Student: This site on a STAS/SEC14 domain-containing protein mixes acidic side chains with hydrophobic patches and exposed backbone. How does a nanobody cover the greasy parts without leaving polar groups unpaired?

The target is: MFKYRYAIEYKADFNEVILDLGIDSSLKNGYLITNSLGSDIFGDSATIQEEVGKLIELLKGKIKLYEGGGNVNLIRSDKFFTNFEDIFAEDDEENRTCEIEKVEYVKILLLWAKENFKYKSQRGVIMKEEAEGALDWIKKIHIEICEIERQQVEW

The starting nanobody is: EVQLLESGGGEVQPGGSLRLSCAASGFTVSTYDMSWYRQAPGKQREWVSYISPSGRTKYAESVKGRFTISRDNAKNTLYLQMSSLRAEDTAVYYCAKQGDDPRYRGYPGFEGVWGQGTLVTVKP

Here is the predicted structure of the unmutated complex.
């Protein structure tokens, strides 16, 4: 299901979920993605839909490049990969980047979004109906990603 | 004990200015990455600005050109000078000491320290 190891932490002080991708160095510098989720990419439904939509357009070849981030990381996505570059790195700090396959990044983003919507609904931050609508949308995108992944293997 | 005490918030008209202060105790501000974050009611936390030990500064695009982060090492105090304020700048502003582990810089509460915040209200 998921290629990289992760852990989930629930943070009541800001009603957000942290998806820790730095576990066991399964993904090199995976903590950079952890830092972006909630800081560069906000966990509201509209923002998640826009971000995922751009990533899917890249996968389908409708656009060639998508640049985002700017709070804690610079995020650059092309057809196959998304790259996270640490804004806080000093010039003498090397390899402060994380590169991930775009299909895997979409899966991770959907997982984080799902957990966030569930948690925020539980905490009373968003309406139950809003969370349910977002979760239904996530299910549809998950099906689409699985189909894209199957087609890439055939190619 | 490590503490951060924000002050300087208040009500202001659009286009106005405020200076936020963050008095630090229990550590030396100039030796850590320091940031300002903000959170509007019902919204998620948003990073605003950063200053490194070497003095390099960075800003979120939404505040670039309007906000200036600085510090006074003799007073062990971090500042955020805000100008050309807009209604969308209304939020509780938090200063934060970033954690020592670069793997968690975006989550100062994970390993870092932040204060209780100071409210900035820009009237509609």
């Amino acid at each position: 299901m998921f290629k990289y190891r992760y852990a989930i932490e629930y943070k009541a002080d800001f009603n957000e979920v942290i998806l820790d991708l730095g576990i066991d160095s399964s993904l090199k510098n995976g903590y950079l993605i952890t830092n972006s989720l909630g800081s560069d990419i906000f966990g509201d439904s509209a923002t998640i839909q826009e971000e995922v939509g751009k990533l899917i357009e890249l996968l389908k070849g409708k656009i060639k490049l998508y640049e985002g981030g700017g709070n804690v990381n610079l995020i650059r996505s092309d057809k196959f990969f998304t790259n996270f570059e640490d804004i806080f790195a000093e010039d003498d700090e090397e390899n402060r980047t994380c590169e991930i396959e775009k299909v895997e990044y979409v899966k991770i983003l959907l997982l984080w979004a799902k957990e966030n919507f569930k948690y925020k609904s539980q905490r009373g931050v968003i309406m139950k109906e809003e969370a349910e609508g977002a979760l239904d949308w996530i299910k549809k995108i998950h099906i689409e990603i699985c189909e894209i992944e199957r087609q890439q293997v055939e190619w | 004990e490590v503490q951060l005490l924000e002050s300087g918030g208040g009500e202001v008209q659009p286009g106005g200015s405020l200076r936020l202060s963050c008095a630090a105790s229990g550590f030396t501000v100039s030796t850590y990455d320091m940031s300002w974050y903000r959170q509007a009611p019902g919204k998620q936390r948003e990073w605003v600005s950063y200053i490194s030990p070497s003095g390099r500064t960075k800003y979120a695009e939404s505040v670039k050109g309007r906000f200036t982060i600085s510090r006074d090492n003799a007073k062990n105090t971090l500042y955020l000078q805000m100008s050309s304020l807009r209604a969308e700048d209304t939020a509780v502003y938090y200063c934060a000491k970033q954690g020592d582990d670069p793997r968690y810089r975006g989550y100062p509460g994970f390993e870092g320290v932040w204060g209780q915040g100071t409210l900035v209200t820009v009237k509609p």

Tutor: Every structure and outcome here is computed, not measured. Numbering runs sequentially along each chain, without an antibody scheme. Initially, binder Trp47, Tyr50 and Arg105 gather around target Phe88, while binder Tyr107 and Phe110 cover target Ile18.

Student: Does Tyr50→Asn/Lys58→Ile/Arg103→Gly sacrifice binding strength?

Tutor: Yes, predicted strength falls, so the starting design stays. In CDR2, the edits remove a ring from target Phe88 and a hydrogen bond to the backbone of target Ile87. In CDR3, they remove a side chain resting on target Tyr31. The variant cannot be placed reliably, and no single edit can be blamed.

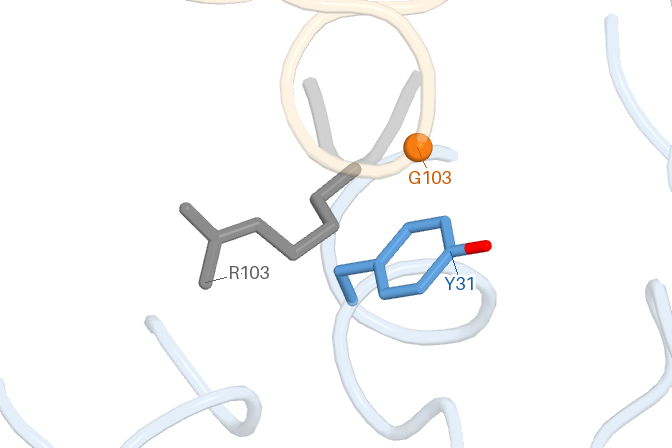
Arg103→Gly near target Tyr31, overlaid on the earlier pose, with the old side chain gray, the new residue orange and the target blue. Throughout, dashed lines are the polar contacts of just the one model drawn; the discussion ignores those that don't recur across predictions.

Student: I'm considering Arg103→Lys. Does it bind better or worse than the running best?

Tutor: Better, by prediction, and it is carried forward. Arginine lies against target Tyr31, whereas lysine forms salt bridges with target Glu9 and Asp20. The charge is unchanged, so the compact ammonium group probably fits this acidic pair better than the broad guanidinium does.

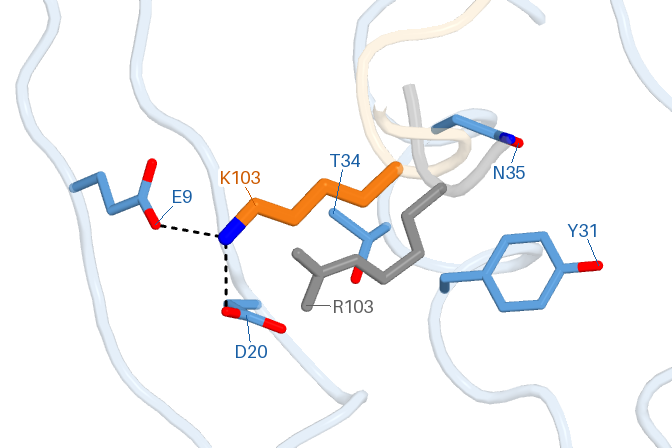
Arg103→Lys among target Glu9, Asp20, Tyr31, Thr34 and Asn35, with the old binder overlaid on the new pose.

Student: Should Lys103→Arg/Phe110→Gly/Glu111→Asn bind worse than the running best?

Tutor: Yes, it is predicted to be far worse, with no dependable pose. It gives up the bridging lysine and a ring covering target Lys11, Phe14, Glu16 and Ile18. Those losses seem likelier causes than replacing binder Glu111, which has no regular partner.

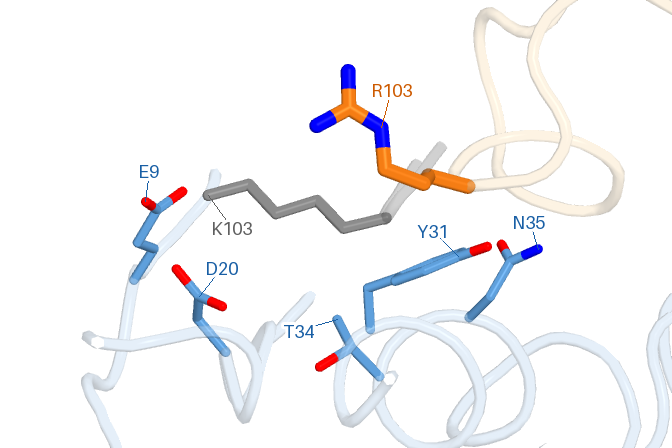
Lys103→Arg with target Glu9, Asp20 and Tyr31.

Student: Does Pro53→Lys/Gln98→Ile/Gly99→Pro cost binding strength?

Tutor: No, modelled strength improves, and all three edits join the running best. None of these positions consistently touches the target before or after, so direct contacts don't explain the gain. Proline in place of glycine might stiffen CDR3, but its effect isn't isolated.

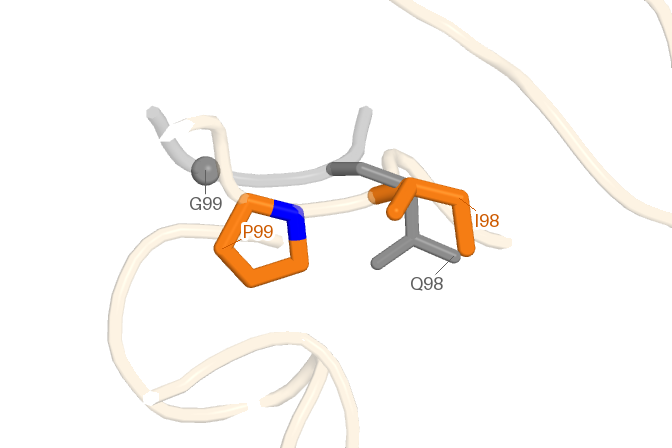
Gln98→Ile/Gly99→Pro, with no target residue near enough to draw.

Student: Is Tyr50→Met/Arg105→Met/Phe110→Gln better or worse?

Tutor: Far worse in the prediction, and its placement is uncertain. Removing binder Arg105 might ease repulsion from target Arg96, but the variant also loses rings that meet target Phe88 on one side and Phe14 and Ile18 on the other. Flexible replacements may cover those patches poorly.

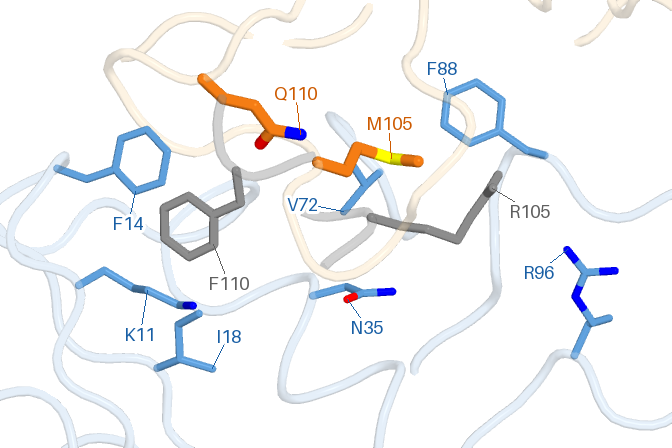
Arg105→Met/Phe110→Gln with target Lys11, Phe14, Ile18, Phe88 and Arg96.

Student: Should we expect weaker binding from Arg56→Glu?

Tutor: No, it is predicted to bind about the same, and the running best stays. A salt bridge to target Glu90 gives way to like charges near target Glu90 and Asp91. Perhaps in compensation, the glutamate hydrogen-bonds to the Asp91 backbone, and binder Lys58 pairs with that residue's carboxylate.

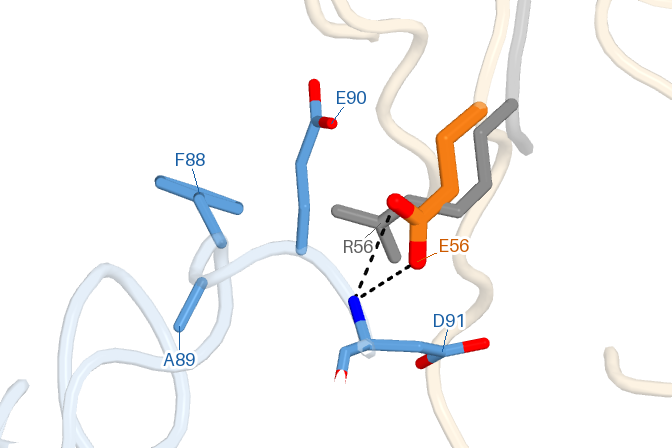
Arg56→Glu beside target Phe88, Ala89, Glu90 and Asp91.

Student: Does Lys103→Asp/Tyr107→Phe/Phe110→His sacrifice strength?

Tutor: Yes, predicted strength drops sharply, and the pose moves. Aspartate cannot pair with the target's acidic Glu9 and Asp20. Phenylalanine lacks the hydroxyl that bonds to the backbone of target Thr34 and Leu37, and histidine keeps none of binder Phe110's steady packing. Any of these could contribute.

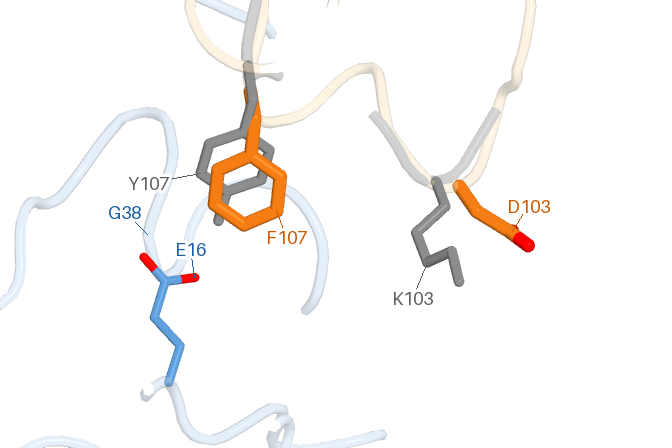
Lys103→Asp/Tyr107→Phe with target Glu16 and Gly38, the old binder overlaid on the new pose.

Student: If I order Tyr104→Lys, should it bind better or worse?

Tutor: Worse; computed binding drops. Tyrosine hydrogen-bonds to target Glu9 and Lys11 and rests against target Ile18, while lysine only grazes target Asn35. Binder Lys103 also loses its bridge to Glu9, suggesting that the ring helps position its neighbour.

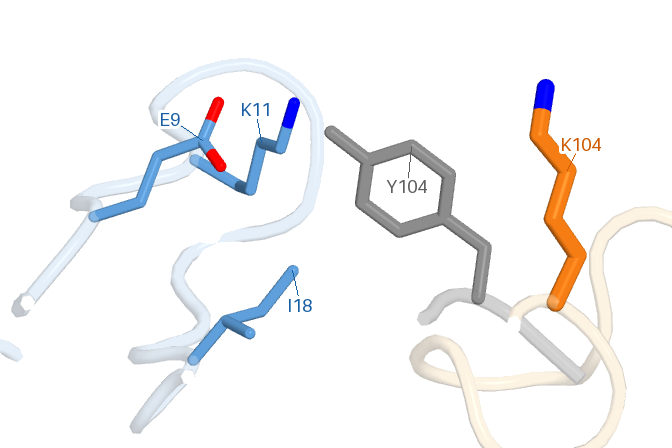
Tyr104→Lys with target Glu9, Lys11 and Ile18.

Student: Would Lys58→Tyr/Pro102→Gln/Tyr107→Leu bind worse than the running best?

Tutor: Yes, much worse, by prediction. Glutamine preserves the proline's contacts, but the other edits exchange hydrogen bonds for packing. Binder position 58 releases the backbone of target Ile87 and Ala89, and position 107 that of target Thr34 and Leu37. Bulk is probably a poor substitute where exposed backbone needs a polar partner.

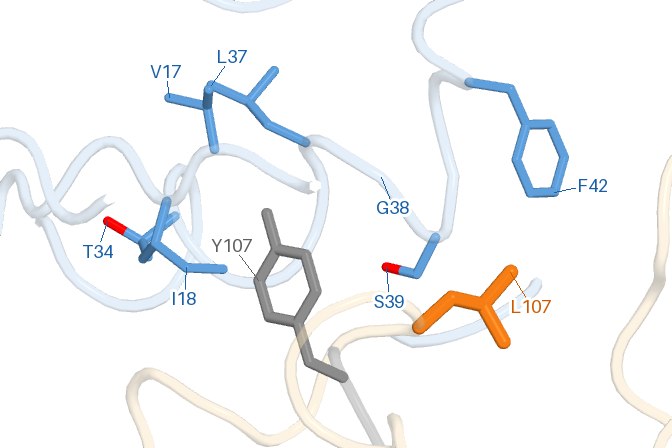
Tyr107→Leu among target Ile18, Thr34, Leu37 and Gly38.

Student: Does Ile98→Gln/Lys103→Arg give up strength?

Tutor: Yes, the expected loss is large. Binder position 98 has no lasting contact either way, while arginine returns to target Tyr31 and abandons target Glu9 and Asp20. That agrees with the earlier single edit at 103, though reverting 98 may also matter.

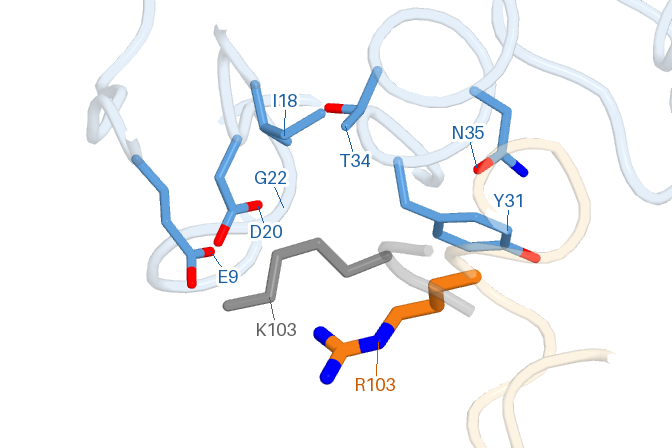
Lys103→Arg amid target Glu9, Ile18, Asp20 and Tyr31.

Student: How about Arg56→Lys/Tyr104→Glu, better or worse?

Tutor: Predicted binding is worse. Lysine merely brushes target Glu90, where arginine makes a salt bridge, and glutamate finds no stable partner. Binder Lys103 again loses its bridge to target Glu9, so neither charge seems to replace what the tyrosine provides.

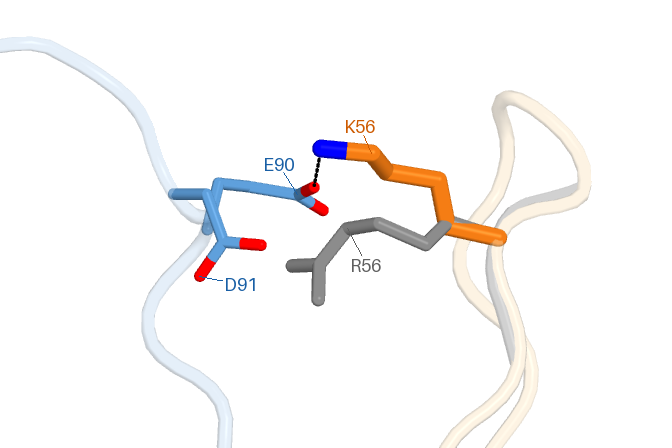
Arg56→Lys near target Glu90 and Asp91, with the old binder overlaid on the new pose.

Student: Should Tyr50→Val/Pro102→His/Arg105→His fall behind the running best?

Tutor: Yes, it is modelled to bind worse, in a shifted pose. Valine still touches target Phe88, and binder His102 adds hydrogen bonds to target Asp86 and Arg96. But binder His105 hardly engages, and Lys103 loses its bridge to target Glu9. The new contacts may come at the expense of established ones.

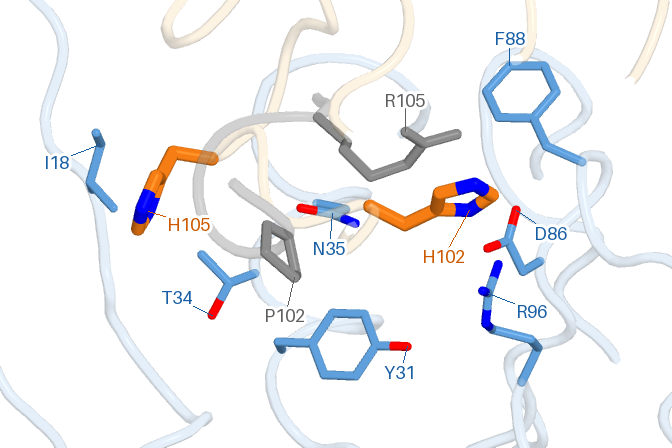
Pro102→His/Arg105→His with target Tyr31, Asn35, Asp86, Phe88 and Arg96.

Student: Does Arg56→Phe/Thr57→Ile sacrifice binding strength?

Tutor: No, predicted strength improves, making this the running best. Phenylalanine trades the salt bridge for packing against target Ala89 and Glu90, plausibly using their nonpolar carbons. Binder position 57 has no persistent contact before or after. This pair alone doesn't tell us which edit helps.

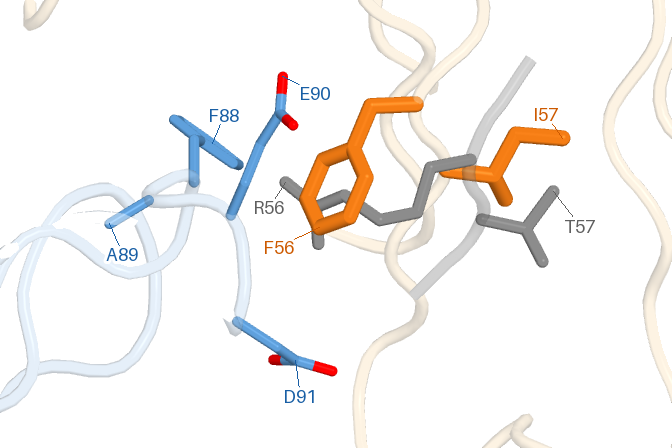
Arg56→Phe/Thr57→Ile beside target Phe88, Ala89, Glu90 and Asp91.

Student: Does Phe56→Arg bind better or worse?

Tutor: Worse, as computed, so phenylalanine stays. Arginine touches target Glu90 but loses the packing against target Ala89. Because binder Ile57 is unchanged, this isolates a benefit from the ring, which seems to suit this loop despite its acidity.

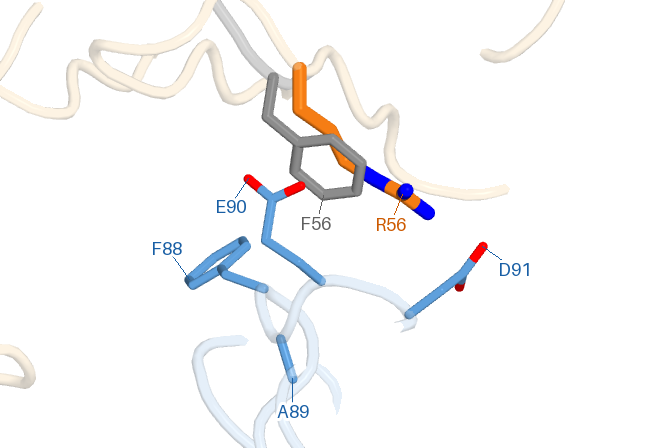
Phe56→Arg with target Ala89 and Glu90.

Student: Should Tyr50→Arg bind worse than the running best?

Tutor: Yes, weaker binding is predicted. Both residues lie against target Phe88, so the contacts alone don't explain it. An aromatic partner may fit better, and partly burying a charge may be costly.

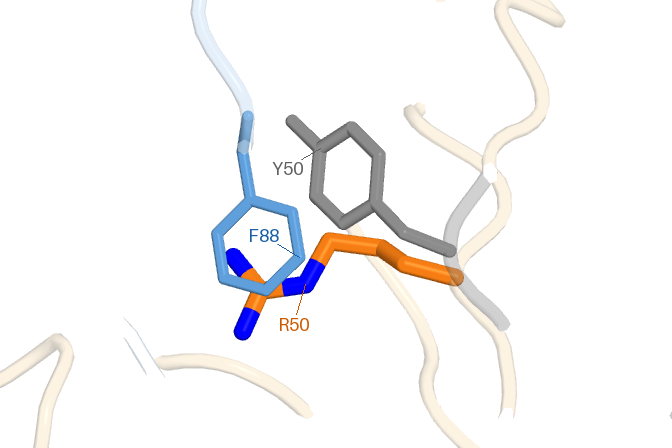
Tyr50→Arg beside target Phe88.

Student: Does Tyr104→Gly cost strength?

Tutor: Yes, a great deal in the prediction. Glycine leaves nothing to cover target Glu9, Lys11 and Ile18. The binder shifts and gains CDR2 contacts, but its Lys103 loses the bridge to Glu9, as with the other replacements at 104. The tyrosine appears to support this whole patch.

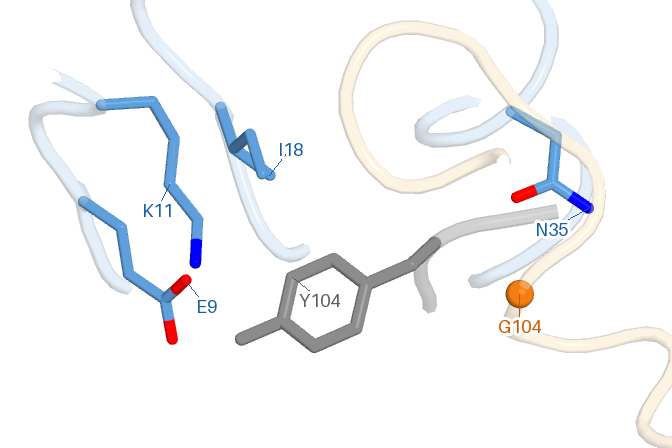
Tyr104→Gly with target Glu9, Lys11, Ile18 and Asn35.

Student: Which design is best overall?

Tutor: The one carrying Pro53→Lys/Arg56→Phe/Thr57→Ile/Gln98→Ile/Gly99→Pro/Arg103→Lys. It is predicted to bind far better than the start, with moderate confidence in its interface.

Its sequence is: EVQLLESGGGEVQPGGSLRLSCAASGFTVSTYDMSWYRQAPGKQREWVSYISKSGFIKYAESVKGRFTISRDNAKNTLYLQMSSLRAEDTAVYYCAKIPDDPKYRGYPGFEGVWGQGTLVTVKP

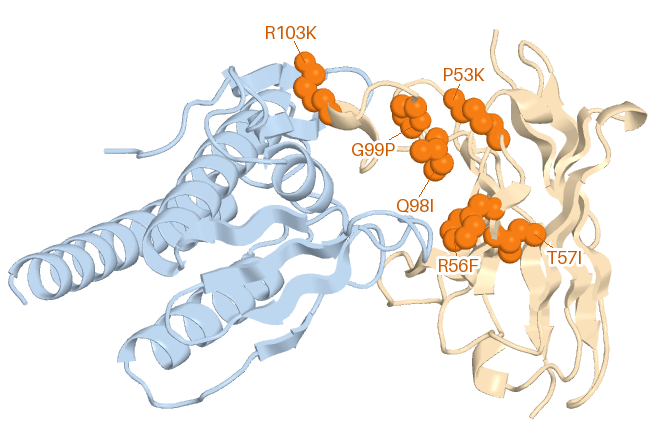
The final complex, with the target pale blue, the binder pale orange and side chains that differ from the start as orange spheres.

Student: What does this target want from a binder?

Tutor: In CDR3, the predictions favor lysine at 103 for target Glu9 and Asp20, with tyrosine at 104 supplying both a ring and a hydrogen bond. They also favor keeping binder Tyr107 for the target's backbone and Phe110 for its hydrophobic patch, though that evidence comes from combined edits. Binder Lys53, Ile98 and Pro99 are supported only as a group.

Along the target loop from Ile87 to Glu90, they favor binder rings at 50 and 56 and, less certainly, Lys58 as a hydrogen-bond donor. Framework Trp47 packs there too, but is never varied. The predictions argue against arginine at 50 or 103, a charged residue or glycine at 104, and trading hydrogen bonds to the target's backbone for bulk alone.